Side-chain swaps in a minibinder against a molybdopterin synthase subunit

The target was the molybdopterin synthase sulfur carrier subunit from Actinomycetes.

Target sequence: MTRVSDKVTIQVRYFAGARAAAGIQEENIALPAGATVADAARAVSERHGEKLSGVLTACSFLLDGIAVRSPATRLSDGTQLDVLPPFAGG

Starting minibinder: QSVPELFAAEAYEIARERGFSRREAREIAGRIKDVLELQGKVDEEASYEFFLELLNHMIERAERRRAQ

Backbone model:
Amino acid sequence: MTRVSDKVTIQVRYFAGARAAAGIQEENIALPAGATVADAARAVSERHGEKLSGVLTACSFLLDGIAVRSPATRLSDGTQLDVLPPFAGG
Amino acid sequence: QSVPELFAAEAYEIARERGFSRREAREIAGRIKDVLELQGKVDEEASYEFFLELLNHMIERAERRRAQ
């Protein structure tokens, strides 16, 4: 439980091999305000175990359809985070 | 012409055929190009199925924006 007044909720959507590793196509997660893409990646890794965490090392991410170039990018409430494995099927 | 550029051109044409403006089609194409370049993939054959999935995703997002 955070002492910050707000949380952000994002929708995480998994593609291809990431979807297989997570066992689910999409889910909502809540994170403390100020959370980054790296924080979201860690949260879903912890939630879904080593299958997903192994795949995530090779994944790219989109926030609302825009490629994430830095894992330090902050999340906004209500955004969609897409988890994209490598083209060759990851 | 690089693989990301080839796929961006195809994405542009498909978006235009779907009724998106030139601005919208350029945005869709540009986002696809950015993703493909970020991942460093240049193999056209291995990338095509991923491209189609990404294109459909971007079109769906663009359609939701137009509905608002």
């Amino acid at each position: 439980m955070t002492r910050v007044s707000d949380k952000v909720t994002i929708q995480v959507r998994y593609f291809a091999g990431a979807r297989a590793a997570a066992g689910i196509q999409e889910e909502n997660i809540a994170l403390p305000a100020g959370a980054t893409v790296a924080d979201a990646a860690r949260a879903v890794s912890e939630r879904h175990g080593e299958k997903l965490s192994g795949v995530l090392t090779a994944c790219s991410f989109l926030l609302d359809g825009i490629a994430v170039r830095s894992p330090a990018t902050r999340l906004s409430d209500g955004t969609q985070l897409d988890v994209l494995p490598p083209f060759a099927g990851g | 012409q690089s693989v990301p550029e080839l796929f961006a051109a195809e994405a542009y044409e498909i978006a235009r055929e779907r009724g998106f403006s030139r601005r919208e089609a350029r945005e869709i194409a540009g986002r696809i190009k950015d993703v493909l370049e970020l991942q460093g993939k240049v193999d056209e054959e291995a990338s095509y199925e991923f491209f189609l999935e990404l294109l459909n995703h971007m079109i769906e997002r663009a359609e939701r924006r137009r509905a608002q």

All structures here were predicted, and every verdict on binding was computed from them rather than measured.

1. Gln39Tyr, in a loop of the binder, was predicted to be damaging. Neither the starting design nor the variant could be placed on the target with confidence, so no contact explained the cost of trading an amide for an aromatic ring. The starting design remained the running best.

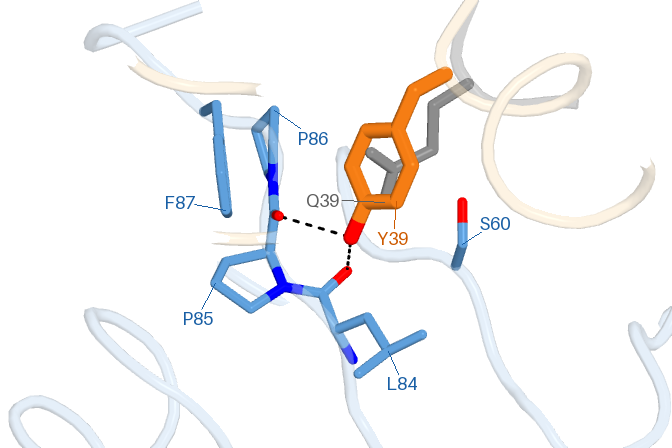
Gln39Tyr near target Ser60, Pro86 and Phe87, with the old side chain in gray, the new one in orange and target residues in blue. Dashes in these pictures mark polar contacts in a single prediction; a bond that most other predictions lack is treated as absent in the text.

2. Arg31Tyr, in the binder's second helix, was predicted to destabilize the complex. The swap removed a flexible, positively charged side chain, but the binding mode stayed uncertain and offered no structural explanation. Arg31 was retained.

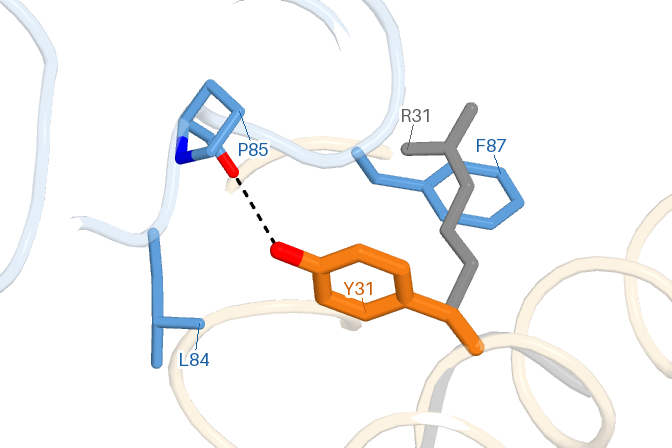
Arg31Tyr near target Leu84, Pro85 and Phe87, with the old binder superimposed on the new pose.

3. For Leu54Glu, in the binder's third helix, the prediction was a less stable complex. A carboxylate is costly to bury where a leucine would sit comfortably, although without a reliable placement of either design this was only a possible cause. The swap was dropped.

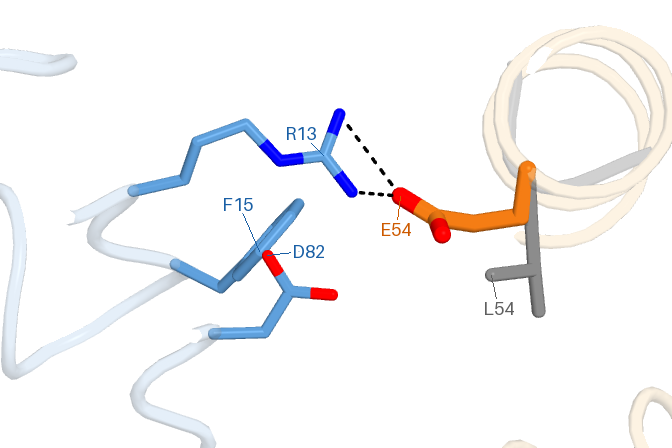
Leu54Glu near target Arg13, Phe15 and Asp82, with the old binder overlaid on the new pose.

4. Val35Ala, in the second helix, was predicted to stabilize the complex greatly. The binder now took up a well-defined position, with Ala35 just grazing target Leu62 and Leu84. So light a touch did not by itself account for so large a gain. This variant became the running best.

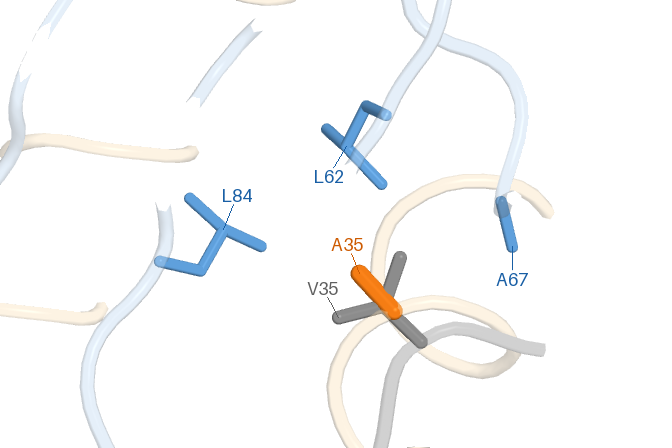
Val35Ala beside target Leu62, Ala67 and Leu84.

5. Glu53Met, in the third helix, was predicted to be severely damaging. Binder Glu53 had rested against target Phe15, hydrogen-bonded to the backbone of Ala16 and formed a salt bridge with Arg19. Methionine could offer a nonpolar surface but no substitute for the carboxylate, which probably explained why the variant had no dependable placement. Glu53 stayed.

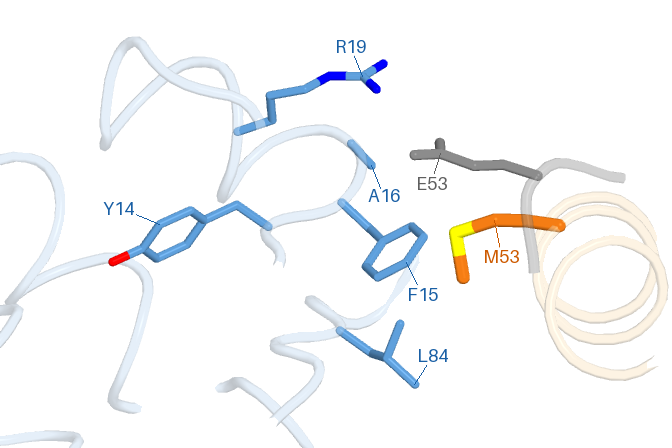
Glu53Met with target Phe15, Ala16 and Arg19.

6. Phe50Leu, also in the third helix, was predicted to be advantageous. The phenylalanine had touched target Phe15, Ala16, Leu84, Pro85 and Phe87, of which leucine kept Phe15, Pro85 and Phe87. Meanwhile binder Leu54 came against target Leu84, and binder Asp43 gained a backbone-to-backbone hydrogen bond with target Phe87. A somewhat smaller hydrophobic residue may have let its surroundings settle more closely. Leu50 was carried forward.

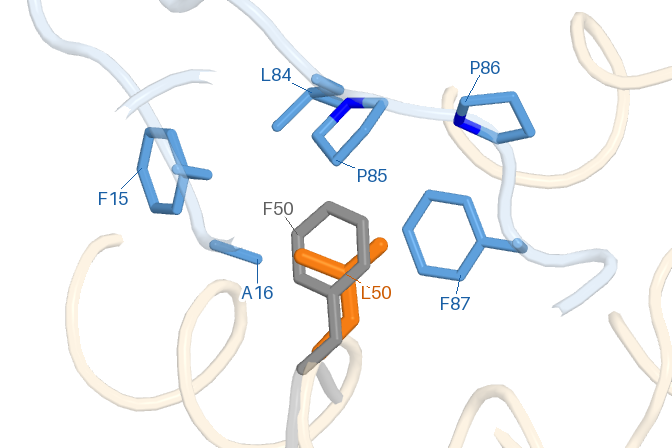
Phe50Leu among target Phe15, Ala16, Leu84, Pro85 and Phe87.

7. Ala35Val + Glu63Lys was predicted to stabilize the complex. Binder Ala35 had by now been leaning on target Leu62, and valine extended that nonpolar contact to Ala67 and Leu84, while binder Leu38 parted from target Ala67. Position 63, in the third helix, had no lasting target contact in either form. Neither swap could be credited alone, but the contrast with trial 4 suggested that the worth of valine depended on the rest of the binder. Both entered the running best.

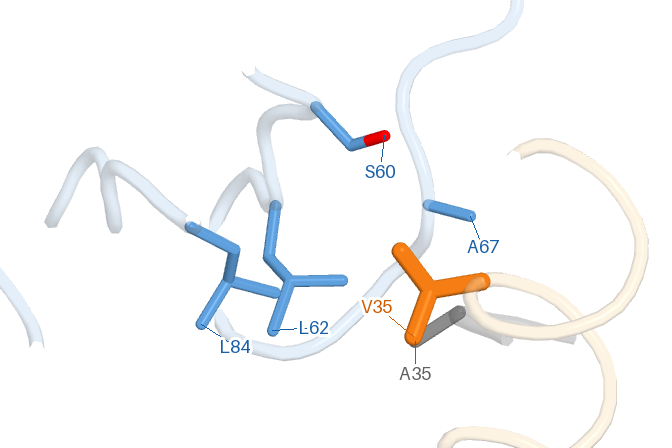
Ala35Val facing target Leu62, Ala67 and Leu84.

8. Leu38Glu + Glu53Trp was predicted to destabilize the complex sharply. Binder Leu38, in the second helix, had lain against target Arg69, and binder Glu53 had engaged target Phe15, Ala16 and Arg19; the variant could no longer be positioned reliably. Loss of the carboxylate at 53 was a likely contributor, given trial 5, though the bulky indole or the new charge at 38 might also have mattered. Neither swap was kept.

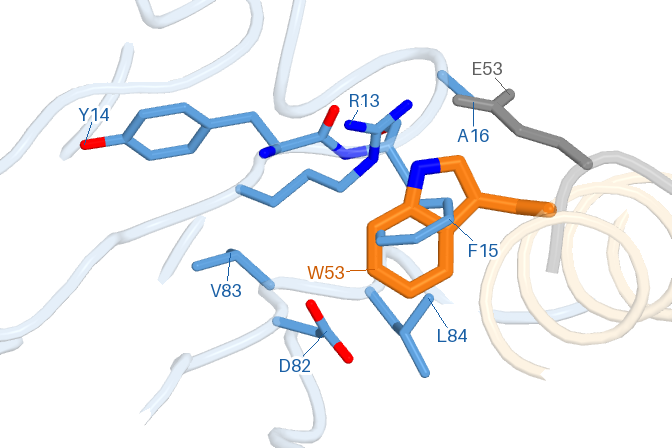
Glu53Trp near target Arg13, Phe15 and Ala16, with the variant superimposed on the earlier design's pose.

9. Ala46Lys, in the third helix, was predicted to be tolerated, with essentially no change. Alanine had only brushed target Ala88 and Gly89, whereas lysine lay against Gly89. Extra contact with this probably mobile end of the target chain seemed to add little, and the running best kept Ala46.

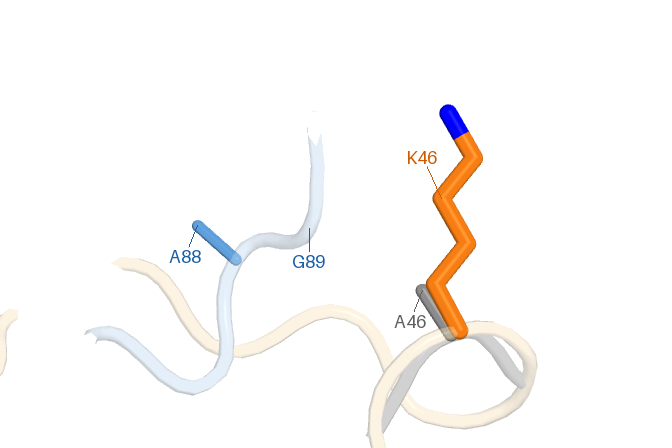
Ala46Lys beside target Ala88 and Gly89.

10. The pair Asp34Phe + Asp43Gly was predicted to be damaging. In the second helix, Phe34 made fuller contact with target Ala67 and Arg69 than aspartate had. In the loop, however, Gly43 lost the backbone hydrogen bond to target Phe87 and the contact with Ala88. The binder rearranged around Phe87: Gln39 and Ser47 stopped packing there, Ala46 began to, and Ser47 now bonded through its own backbone. Glycine can make backbone bonds too, so added loop flexibility was a plausible cause, though not an isolated one. Both swaps were discarded.

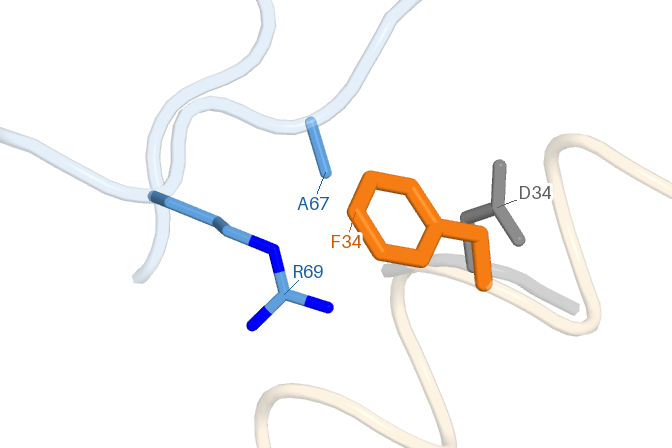
Asp34Phe next to target Ala67 and Arg69.

11. With Ser47Gly + Leu50Phe, both in the third helix, the complex was predicted to be destabilized. Binder Ser47 had packed against target Phe87 and hydrogen-bonded to its backbone, whereas glycine scarcely reached it. Phe50 regained target Ala16 and Leu84, but the backbone bond between binder Asp43 and target Phe87 disappeared. This mirrored trial 6 and cast suspicion on the larger ring, without excluding a role for the glycine. The running best stood.

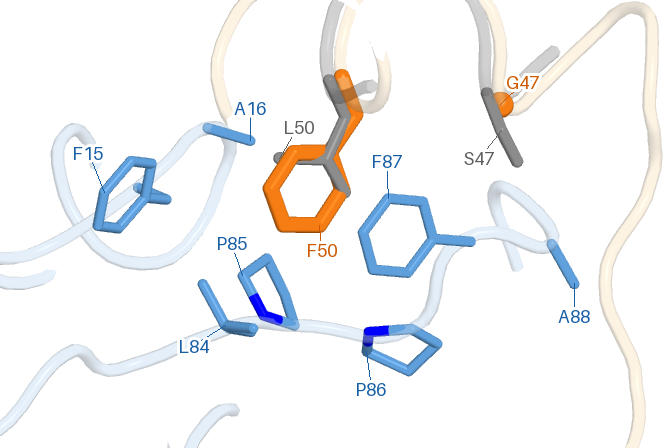
Ser47Gly + Leu50Phe with target Phe15, Ala16, Leu84 and Phe87.

12. Val42Ile + Asp43Leu, in the loop, was predicted to be highly damaging. Binder Val42 had rested on target Phe87, but isoleucine found no consistent partner. Leu43 still touched target Ala88 but lacked the backbone bond to Phe87. Binder Ser47 also lost its hydrogen bond to that residue, and binder Val35 left target Ala67. The loop's shape apparently counted for more than added hydrophobicity, and the pair was rejected.

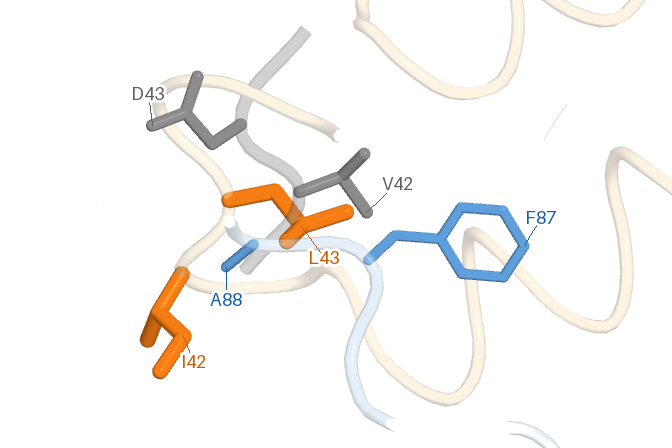
Val42Ile + Asp43Leu near target Phe87 and Ala88, with the old binder overlaid on the new pose.

13. Lys41Asn + Leu50Ala was predicted to destabilize the complex greatly. Loop position 41 made only glancing contact before and after. Ala50 kept target Phe87 but fell short of Phe15 and Pro85, and a new contact between binder Arg61 and target Gly65 did not compensate. An underfilled hydrophobic patch was the likelier cause, although the swaps were not tested separately. Neither was adopted.

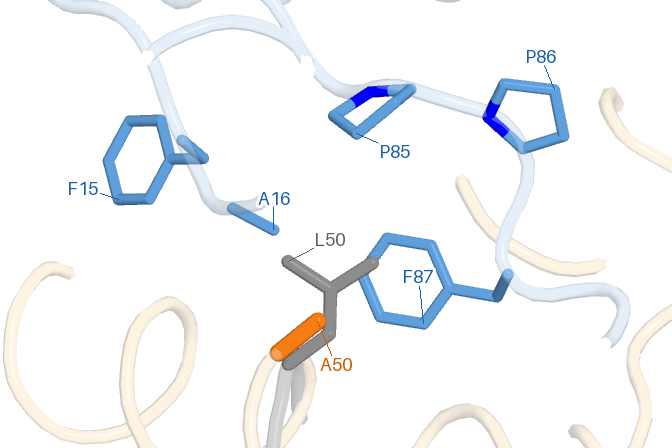
Leu50Ala facing target Phe15, Pro85 and Phe87.

14. Leu38Val was predicted to be damaging. Both side chains lay against target Arg69, so the contacts left the result unexplained. Valine is shorter and generally less suited to a helix, which may have played a part. Leu38 remained.

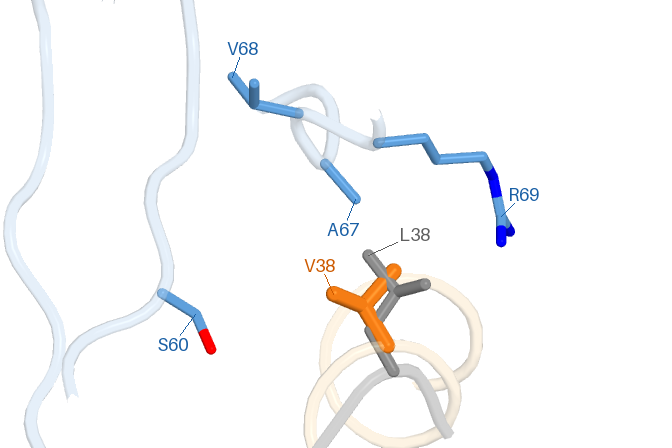
Leu38Val alongside target Ala67, Val68 and Arg69.

15. For Ala46Glu + Leu50Ser, the prediction was a destabilized complex. Glu46 packed against target Ala88 and hydrogen-bonded to the backbone of Gly89, but the small, polar Ser50 gave up target Phe15 and Pro85. Binder Val35 left target Leu84, and the loop lost its Val42 contact and Asp43 bond with target Phe87. New contacts, including binder Leu54 with target Phe87, apparently could not repay these losses. The pattern was consistent with a need for nonpolar bulk at 50, and the pair was set aside.

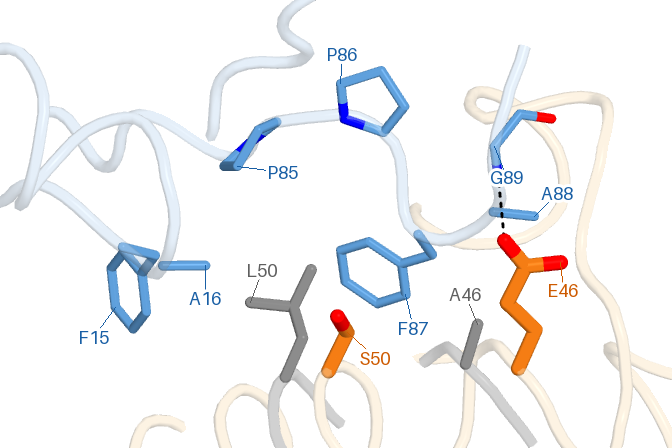
Ala46Glu + Leu50Ser with target Phe15, Pro85, Phe87, Ala88 and Gly89.

16. Gln39Lys was predicted to destabilize the complex. From the binder's loop, Gln39 had hydrogen-bonded to target Ser60 and the backbone of Pro85 and Phe87, while nestling against Ser60, Pro86 and Phe87. Lysine reached instead to the backbone of target Thr57 and Cys59. An amide both donates and accepts hydrogen bonds, whereas the longer lysine side chain only donates, which probably made it a poorer match. Gln39 was kept.

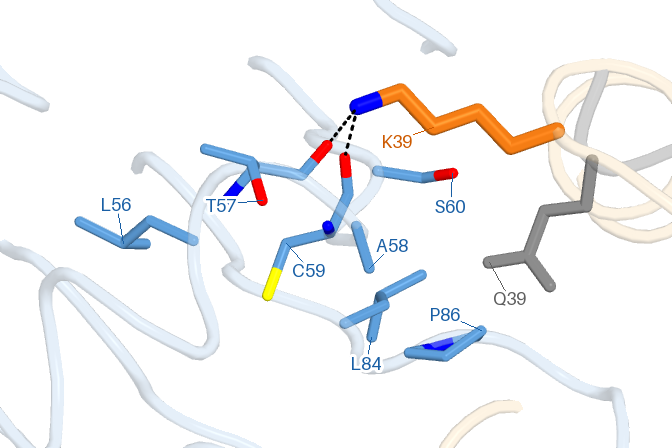
Gln39Lys among target Thr57, Cys59, Ser60 and Pro86.

17. Gln39Val was predicted to be severely damaging. Valine still touched target Phe87, but its side chain could make none of the glutamine's hydrogen bonds. Binder Arg31 also parted from target Ile66, and binder Val35 from target Ala67 and Leu84, suggesting that Gln39 helped hold the second helix in place. The running best was unchanged.

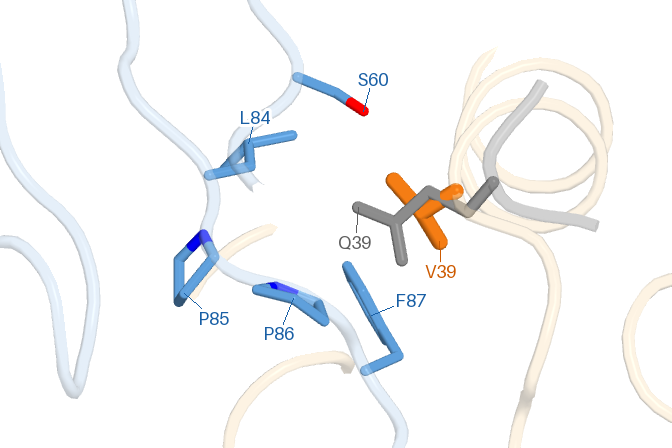
Gln39Val near target Ser60, Pro85, Pro86 and Phe87.

18. Lys33Leu + Ser47Gly was predicted to be advantageous. Position 33, in the second helix, made no persistent target contact before or after, and Gly47 gave up the serine's hydrogen bond and most of its contact with target Phe87. The contacts therefore did not explain the gain, which could not be assigned to either swap. Unlike in trial 11, Gly47 was accompanied by Leu50, and the backbone bond from binder Asp43 survived. Both swaps were kept.

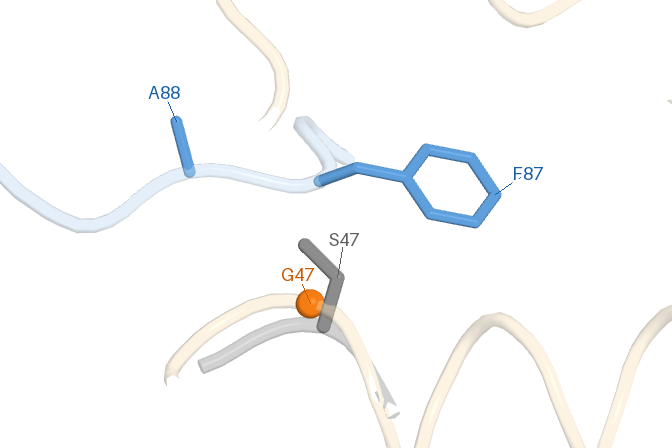
Ser47Gly beside target Phe87 and Ala88.

The design from trial 18 was the overall best, with a confidently modelled interface and a complex predicted to be far more stable than at the start. It carried Lys33Leu + Ser47Gly + Phe50Leu + Glu63Lys, position 35 having returned to valine.

Final minibinder: QSVPELFAAEAYEIARERGFSRREAREIAGRILDVLELQGKVDEEAGYELFLELLNHMIERAKRRRAQ

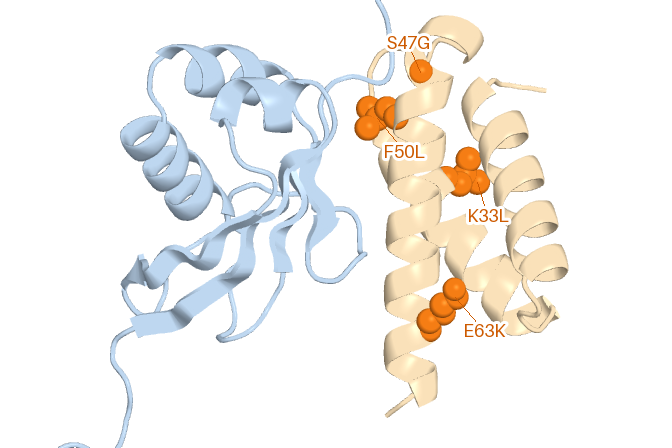
The whole final complex, with the target in pale blue, the binder in pale orange and side chains that differ from the start as orange spheres.

Against this target, the predictions favored well-fitted nonpolar packing held between polar anchors. The clearest anchors were binder Gln39, whose amide bonded to target Ser60 and the Phe87 backbone, and binder Glu53, whose carboxylate met target Arg19 and the Ala16 backbone. At binder position 50, leucine suited the patch formed by target Phe15, Pro85 and Phe87 better than phenylalanine did, and at 38 it was preferred to valine. The favored loop laid Val42 against target Phe87 and paired the Asp43 backbone with that same residue.

Binder Val35, Leu36 and Leu54 added hydrophobic cover over target Leu62, Ala67, Leu84 and Phe87, and binder Arg31 lay against target Ile66. Binder His57 bonded to target Gln80 and Asp82, and binder Arg61 to target Asp64 and Gln80, although neither position was varied.

The predictions argued against replacing either anchor, and disfavored combinations that put alanine or serine at 50, glycine at 43, or larger hydrophobic residues at 42 and 43. Reaching for the target's tail from binder position 46 brought no predicted benefit.